# Substitutions in a minibinder against octopus profilin

The target was profilin from octopus: MSWEDWGRCLKETQTGAIAANECGIYSLEGLPWYTSNKQLDSETVKELAKVFSDASVCSVMYRGSKYFKIQIDENMAKFKCSERGLVVGLGNGFILVAETDGPSNPLCNCVVALNHVLQALNNAQIGQ

The starting binder was: SESPAERRRRLERNARRYLAPLMRAARSLLAAQGYGPDSPESRRALRKIRDFQTRENRKALAAQ

This is the structural model for those sequences.
């Protein structure tokens, strides 16, 4: 299984626009299934997942920096820390993570790429 | 410069090139969840993803 396939799906939109710098997919318990860079610890993954069930959460510690929630819906959350950005997607039994370190990797494209993957996976009922 | 027809063909190629990586990514997720590559669960899920992406490709081309 090639990690490049997850990279293709999250580092570019389906139309080829540049998206995430780094990305990953984890179980809800924090088990890394794929990471393009250093894996997150399980506590970080669980904190990201909690954002979708606890509306009082307005920030998360991510890779040693505090990221502030700027938008959330049913299954996607957006965060920022200065020019760095983070998009988190909640699937059935998994968490998608896409990060950008600046405007060369636009956060809006990270959202588009992640949303497309999440919709495809949810449509197929993967994670039951 | 790129003609309208050339742009349409480039967009179509990009959309079609996305399918195989998406299918392989989905297969890796299914394997991580304990499903064999030839299991009924994997076959059903991958068929649904192919159908979904085929519809998305048609929508993207129609928007151009």

Every structure and every change in binding described here was predicted by computation, and none was measured.

## Design 1: P21→I/I49→V

In the modelled complex, P21→I/I49→V was an affinity-enhancing change. In the binder's first helix, I21 lay against target D5 and R8 as proline had, and it may have steadied the helix by restoring a backbone amide hydrogen. In the second helix, I49 had rested on target A124, whereas the shorter V49 only grazed that area. Either substitution could have been responsible, and both were carried forward in the template, the best design so far.

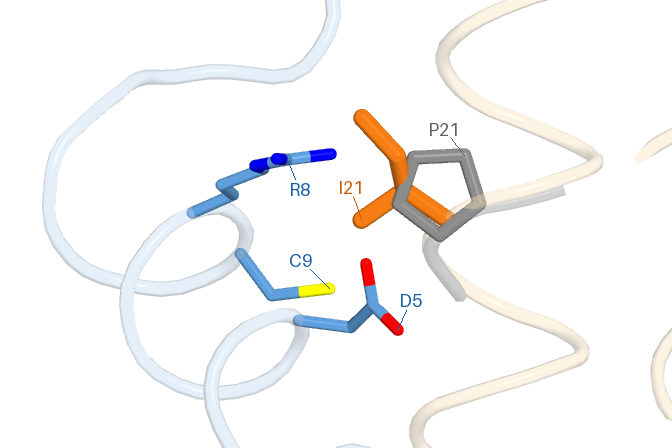
P21→I, with the old side chain in gray, the new one in orange and target D5, R8 and C9 in blue. The close-ups each come from a single predicted structure, whose polar contacts are dashed; the text counts only contacts that most of the models share.

## Design 2: A32→L/E56→L

In simulations, the A32→L/E56→L variant bound far less favorably than the template. Both leucines kept their predecessors' partners: target W3 and W33 at binder position 32, and target H116 at position 56. Binder Q33, however, slipped off target W33. Crowding near the tryptophans or removal of a polar partner for the histidine could have been the cause. Neither substitution was kept.

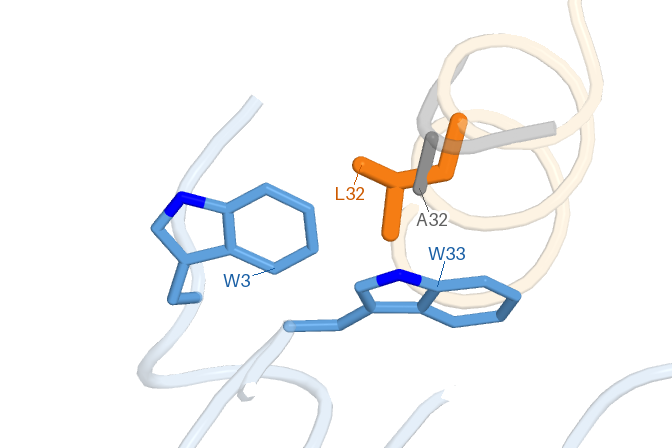
A32→L beside target W3 and W33.

## Design 3: L22→F/Q33→M

Introduced into the template, L22→F/Q33→M produced a large loss in predicted binding. Binder F22 reached target C9, H116, V117 and A120, where leucine had made only glancing contact. Binder M33 stayed against target W33 but could not reproduce glutamine's hydrogen bonds to the target backbone at N92 and G127. The added nonpolar contact may not have repaid those bonds, and the pair was dropped.

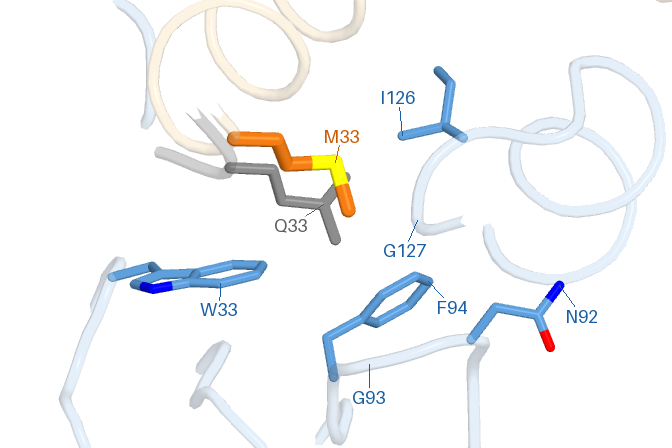
Q33→M among target W33, N92, I126 and G127.

## Design 4: Y18→D/L30→V

When Y18→D/L30→V was put into the binder, predicted affinity fell sharply. In the template, Y18 had leaned on target Q14 and H116, and L30 on target I126. The variant could not be placed reliably on the target, so its contacts were unknown. Shortening both side chains plausibly removed support at separate points along the first helix. The template stood.

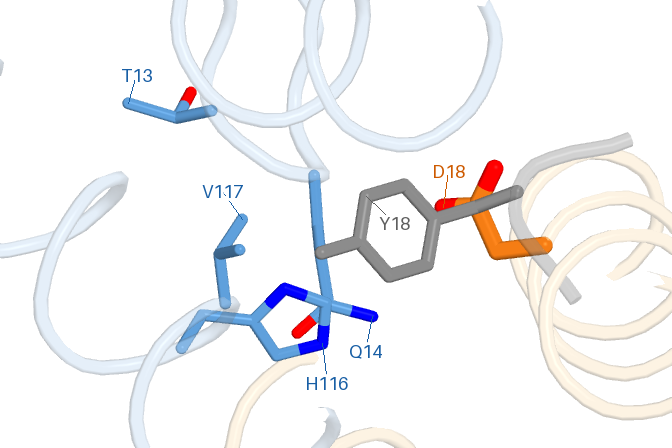
Y18→D with target T13, Q14, H116 and V117.

## Design 5: Y18→F/V49→L

Binding was computed for Y18→F/V49→L, which neither helped nor hurt appreciably. Binder F18 kept tyrosine's contacts with target Q14 and H116 and added C9 and T13, while binder L49 settled on target A120. The binder shifted, gaining contact with target T15 but losing some with D5 and R8. These changes may have cancelled, and the tyrosine hydroxyl appeared dispensable in this setting. The template was unchanged.

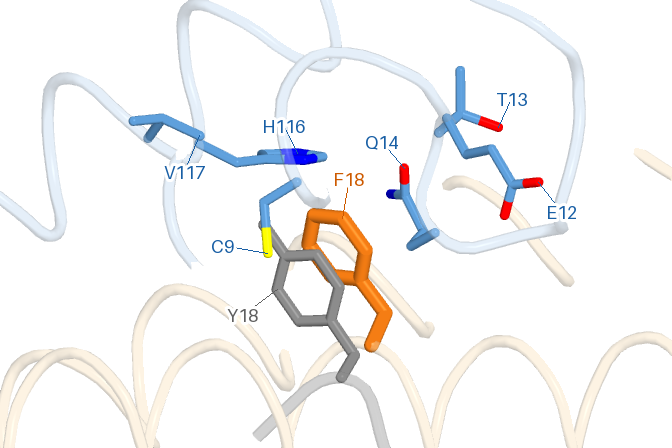
Y18→F near target C9, T13, Q14 and H116.

## Design 6: Y18→G/L30→W

With Y18→G/L30→W, predicted binding went down steeply, and no trustworthy arrangement of the complex emerged. Glycine removed the ring that had covered target Q14 and H116, and it generally destabilizes helices. Tryptophan demanded much more room than leucine had beside target I126. Either could have disrupted the fit, and neither was retained.

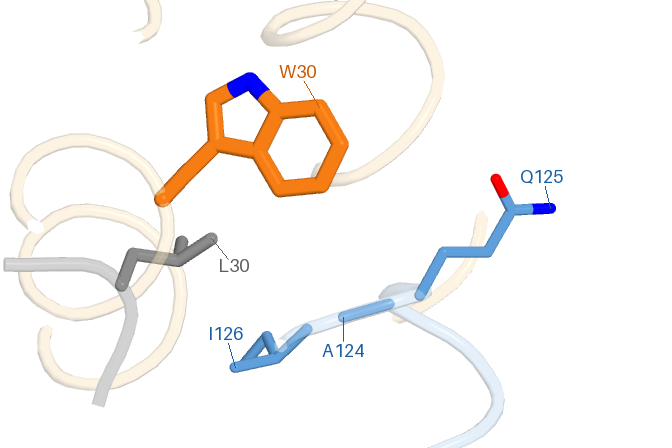
L30→W beside target A124, Q125 and I126.

## Design 7: K48→R/V49→I

For the modelled complex, K48→R/V49→I was an affinity-reducing change. Like lysine, binder R48 touched target A124 and hydrogen-bonded to target Q125. Binder I49 met target A124 more fully than valine had. These contacts did not explain the result, and the template stayed as it was.

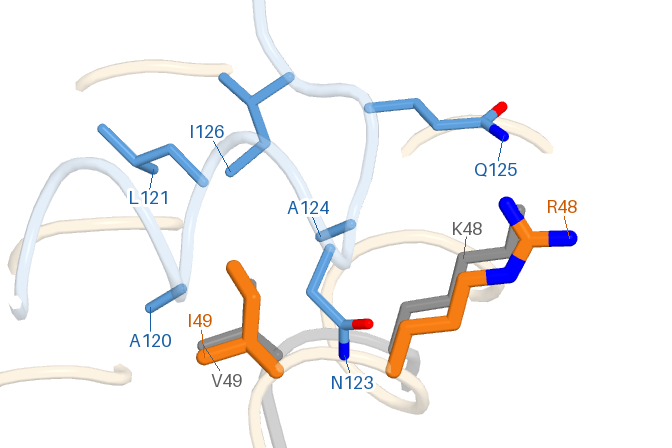
K48→R/V49→I with target A120, N123, A124 and Q125.

## Design 8: R24→E/A32→N

The simulated R24→E/A32→N variant bound much less favorably than the template. Binder R24 had formed a salt bridge with target D5, despite lying near the positive target R8. Glutamate lost that bridge and brought a negative charge toward the aspartate, a likely penalty. Binder N32 only brushed target S2 and W3, whereas alanine had fitted against target W3 and W33. Both substitutions were discarded.

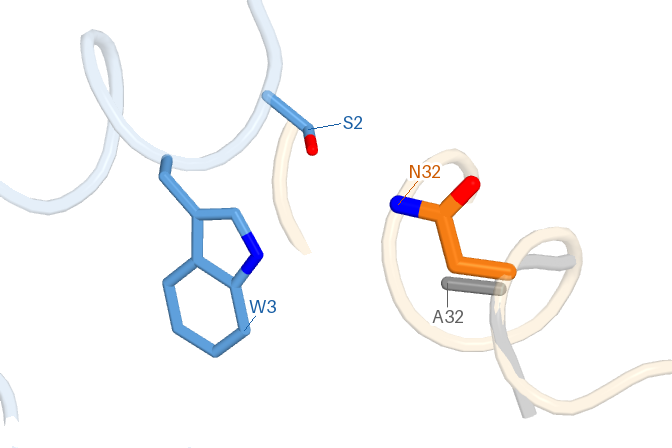
A32→N near target S2 and W3, with the old binder laid onto the new pose.

## Design 9: L30→I/V49→I

Introducing L30→I/V49→I into the template produced a large gain in predicted binding. Binder I30 kept leucine's contact with target I126 and added A124. Binder I49 sat against target A120, N123 and A124, replacing valine's marginal contacts. The binder also shifted, bringing its L11 and N14 onto target T15, with N14 hydrogen-bonding to the backbone there.

The isoleucines, one from each helix, probably enclosed the small nonpolar side chain of target A124 more snugly. V49→I had also appeared in design 7 without a gain, but neither substitution was tested alone. This design became the template.

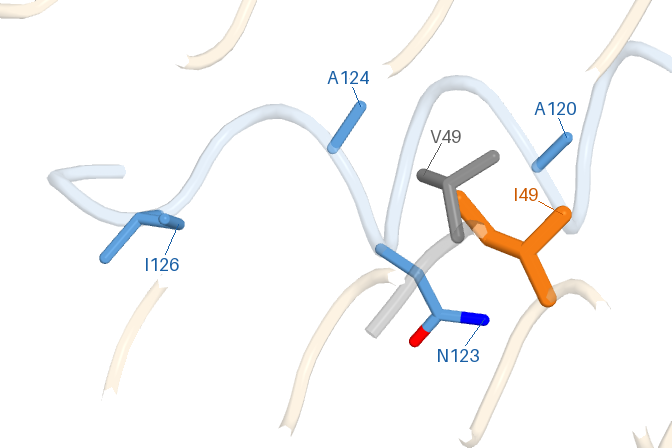
V49→I among target A120, N123, A124 and I126.

## Design 10: A25→G/A26→V

Once A25→G/A26→V was placed in the new template, computed affinity fell a long way. Binder A25 had nestled against target D5 and W6, while glycine offered only a backbone hydrogen bond to W6. Binder V26 touched that tryptophan just as alanine had. Glycine and valine both favor helices less than alanine does, so a less stable first helix may have compounded the lost packing. The pair was set aside.

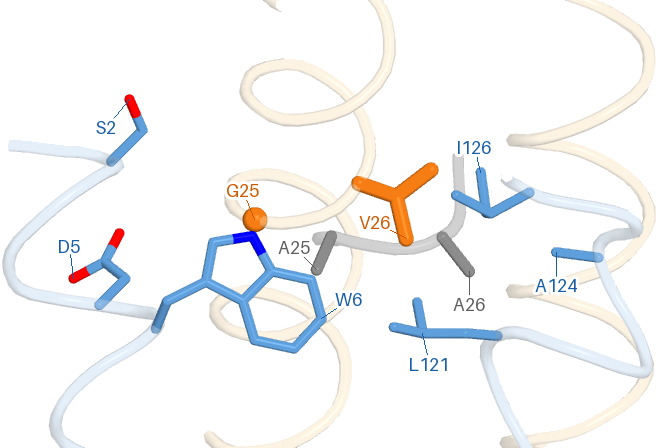
A25→G/A26→V with target D5, W6, L121 and A124.

## Design 11: L11→F/L22→Q

Binding was modelled for L11→F/L22→Q, which made little difference either way. Binder F11 took over leucine's contact with target T15. Binder Q22 only skimmed target W6, C9 and A120, against which leucine had packed. New contacts from binder E56 and N57 to target Q14 may have offset the looser fit. The template was retained.

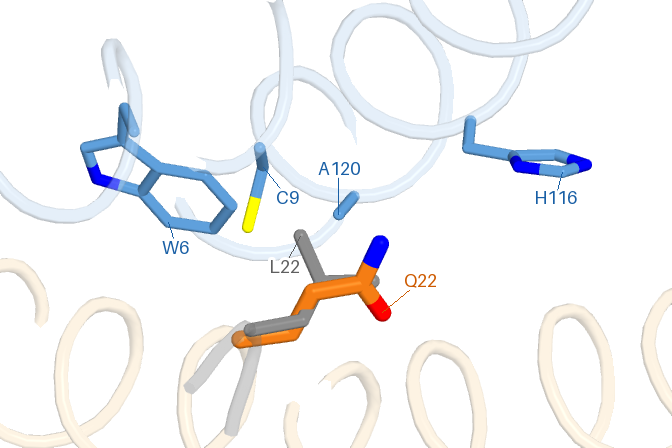
L22→Q among target W6, C9, H116 and A120.

## Design 12: Y18→Q/Y35→L

For Y18→Q/Y35→L, predicted binding went down. Binder Y18 had hydrogen-bonded to the backbone of target C9 and lain across C9, T13 and Q14. Glutamine kept only the Q14 contact, while adding a hydrogen bond to target E12. In the binder's loop, L35 met target I126 as tyrosine had. The lost ring at position 18 seemed the likelier cause, though it was not isolated, and neither substitution was kept.

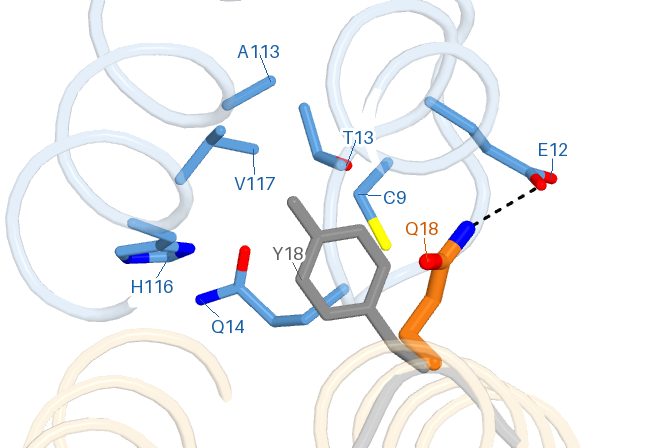
Y18→Q near target C9, E12, T13 and Q14.

## Design 13: Y18→F/A25→P

In the computed complex, Y18→F/A25→P was a strongly affinity-reducing change. Binder F18 lost the hydrogen bond to target C9 but spread onto target E12 and H116. Binder P25 retained alanine's contacts with target D5 and W6, yet nearby binder I21 left target D5 and C9, and binder R24 lost its salt bridge. Since Y18→F had been tolerated in design 5, on an earlier template, distortion of the helix by proline was the more plausible explanation. The template stood.

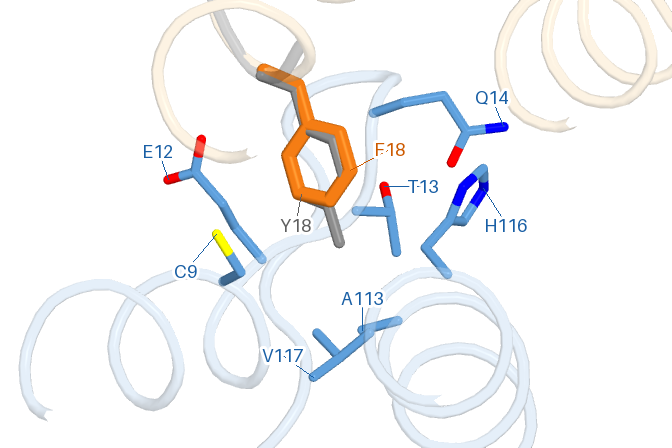
Y18→F with target C9, E12, T13, Q14 and H116.

## Design 14: Y18→I/K48→R

In simulations, Y18→I/K48→R bound far less favorably than the template. Of tyrosine's partners, binder I18 kept only target Q14, and binder L11 and N14 came away from target T15. Binder R48 preserved lysine's contact with target N123 and added hydrogen bonds to the backbone of target N123 and Q125. These apparently could not make up for the losses along the first helix, and the pair was dropped.

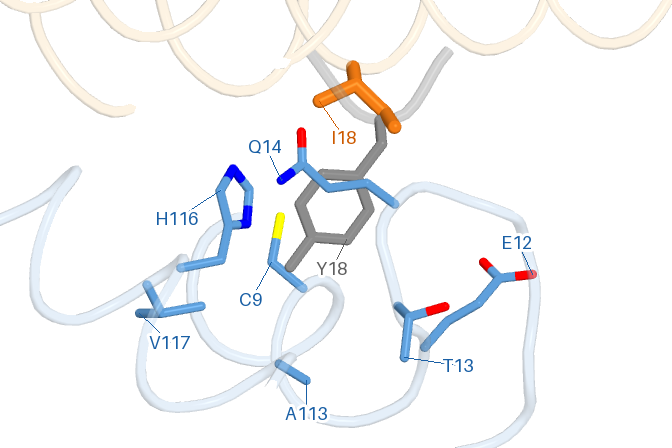
Y18→I beside target C9, T13 and Q14.

## Design 15: N14→R/K48→R

Added to the template, N14→R/K48→R produced a large loss in modelled binding. Binder R14 still touched target T15 but lacked asparagine's hydrogen bond to its backbone. The backbone bond from binder A15 to target Q14 also disappeared, as did the salt bridge from binder R17 to target E12. Binder R48 again bonded to target N123 and Q125. The short asparagine may have suited the target loop around T15 better, although R48 could also have contributed. Neither arginine was adopted.

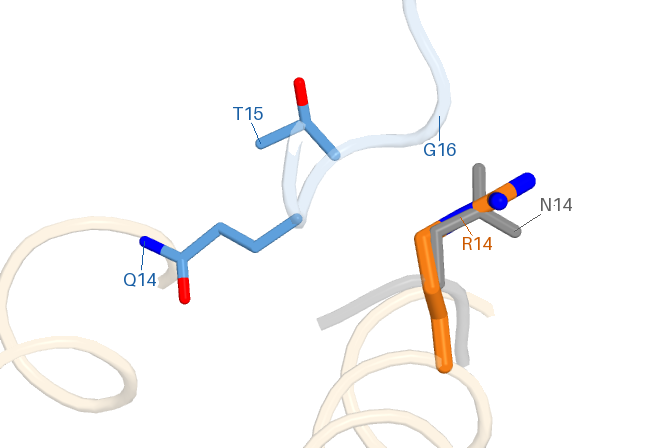
N14→R beside target Q14, T15 and G16.

## Design 16: A25→G/I30→L

When A25→G/I30→L went into the binder, expected affinity fell steeply. Binder G25 scarcely reached target W6 and no longer met D5. Binder L30 lost target A124 and only grazed I126. The binder moved, and its Y18 gave up the hydrogen bond to target C9. The result was consistent with a preference for A25 and I30, without separating their effects, and the template kept both.

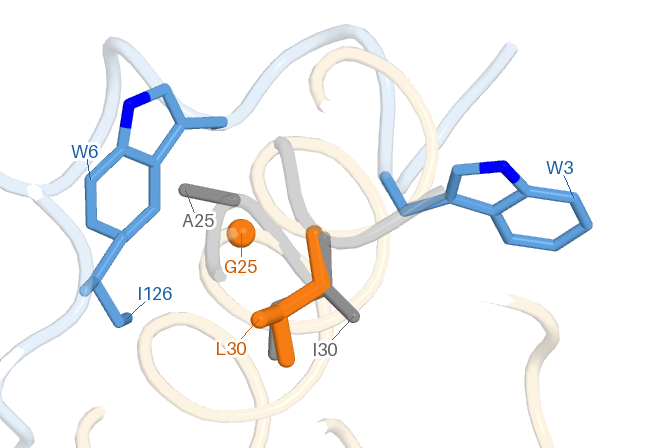
A25→G/I30→L with target W3, W6 and I126, the old binder superimposed on the new pose.

## Design 17: A25→W/A26→F

Binding was predicted for A25→W/A26→F, which hurt it severely. Both binder alanines had sat directly against target W6, and the variant yielded no dependable placement from which to read new contacts. Large aromatic side chains probably could not fit where methyl groups had let the helix approach closely. The template was unchanged.

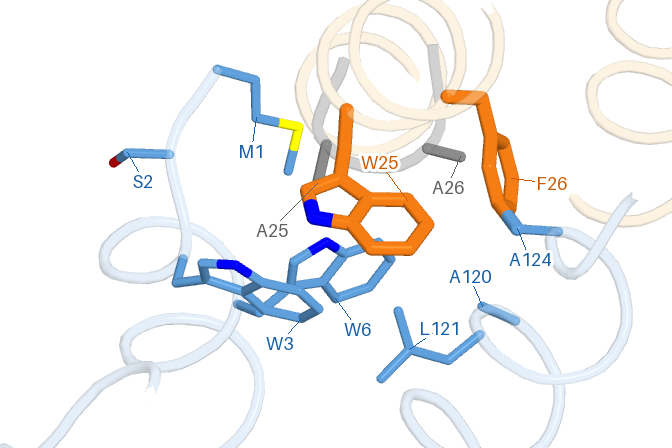
A25→W/A26→F near target W3, W6, L121 and A124.

## Design 18: I21→W/I49→V

With I21→W/I49→V, predicted binding stayed about where it was. Binder I21 had contacted target D5 and C9, whereas tryptophan extended across target R8, C9 and E12, suggesting that this position had room to spare. Binder V49 kept target A120 and N123 but lost A124. Elsewhere, the second helix traded some contact with target H116 for contact with Q14. Gains and losses may have balanced, and the pair was not carried forward.

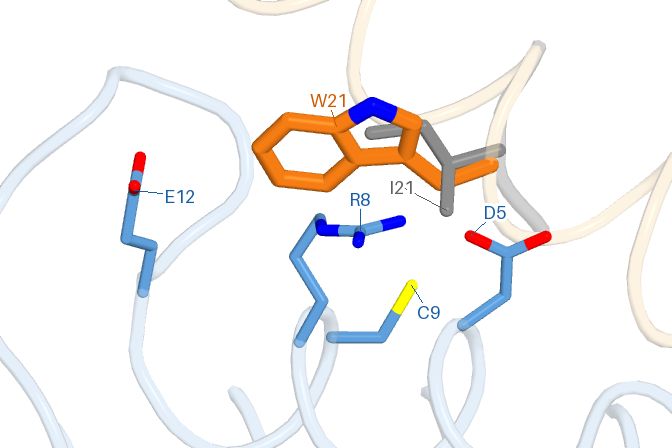
I21→W with target D5, R8, C9 and E12.

## Design 19: R24→M/F52→W

For the binder modelled on its target, R24→M/F52→W was a strongly affinity-reducing change. The uncharged binder M24 lost the salt bridge to target D5, and binder Y18, I21 and L22 each lost an interaction with target C9. Binder W52 kept phenylalanine's contacts with target H116 and Q119 and added A120. As in design 8, the missing bridge was a plausible cause, though the larger ring might also have displaced the binder. Neither substitution was kept.

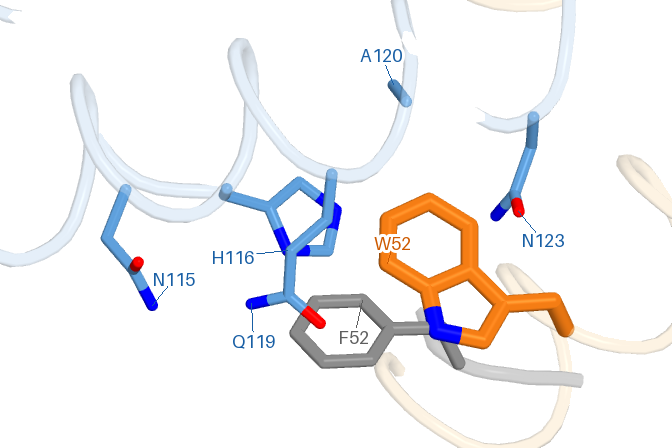
F52→W beside target H116, Q119 and A120.

## The resulting binder: P21→I/L30→I

Design 9 was the best overall, with predicted binding far better than that of the starting binder. Position 49 had returned to isoleucine, leaving P21→I/L30→I as the net change.

Its sequence was: SESPAERRRRLERNARRYLAILMRAARSLIAAQGYGPDSPESRRALRKIRDFQTRENRKALAAQ

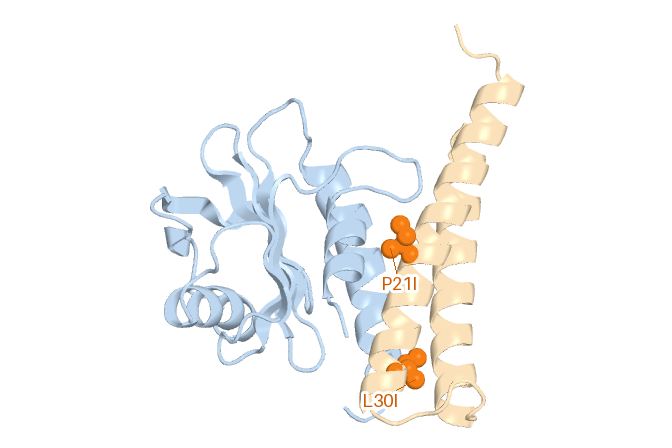
The whole final complex, with the target in pale blue, the binder in pale orange and the side chains changed by P21→I/L30→I as orange spheres.

## What the predictions favored

The predictions favored medium-sized, branched nonpolar side chains around target A120, A124 and I126, best supplied by binder I30 and I49 together. Against target W6, they favored small, helix-forming alanines at binder positions 25 and 26. An aromatic ring suited binder position 18, beside target C9, T13 and Q14. Binder F52, Q53 and E56 covered target H116 from the second helix.

The favored polar residues had specific partners: binder N14 reached the backbone of target T15, binder R24 paired with target D5, and binder Q33 bonded to the target backbone at A124 and I126. Binder positions 11 and 21 appeared more permissive, accepting larger aromatic residues with little predicted change.

The predictions argued against glycine, proline or a bulky ring at binder position 25, nonaromatic residues at 18, loss of the positive charge at 24, and leucine or asparagine at 32. Every design containing K48→R also fared worse, even when it added hydrogen bonds. Because substitutions always came in pairs, these preferences remained inferences, but together they pointed to a close fit on intact helices, with the polar partners preserved.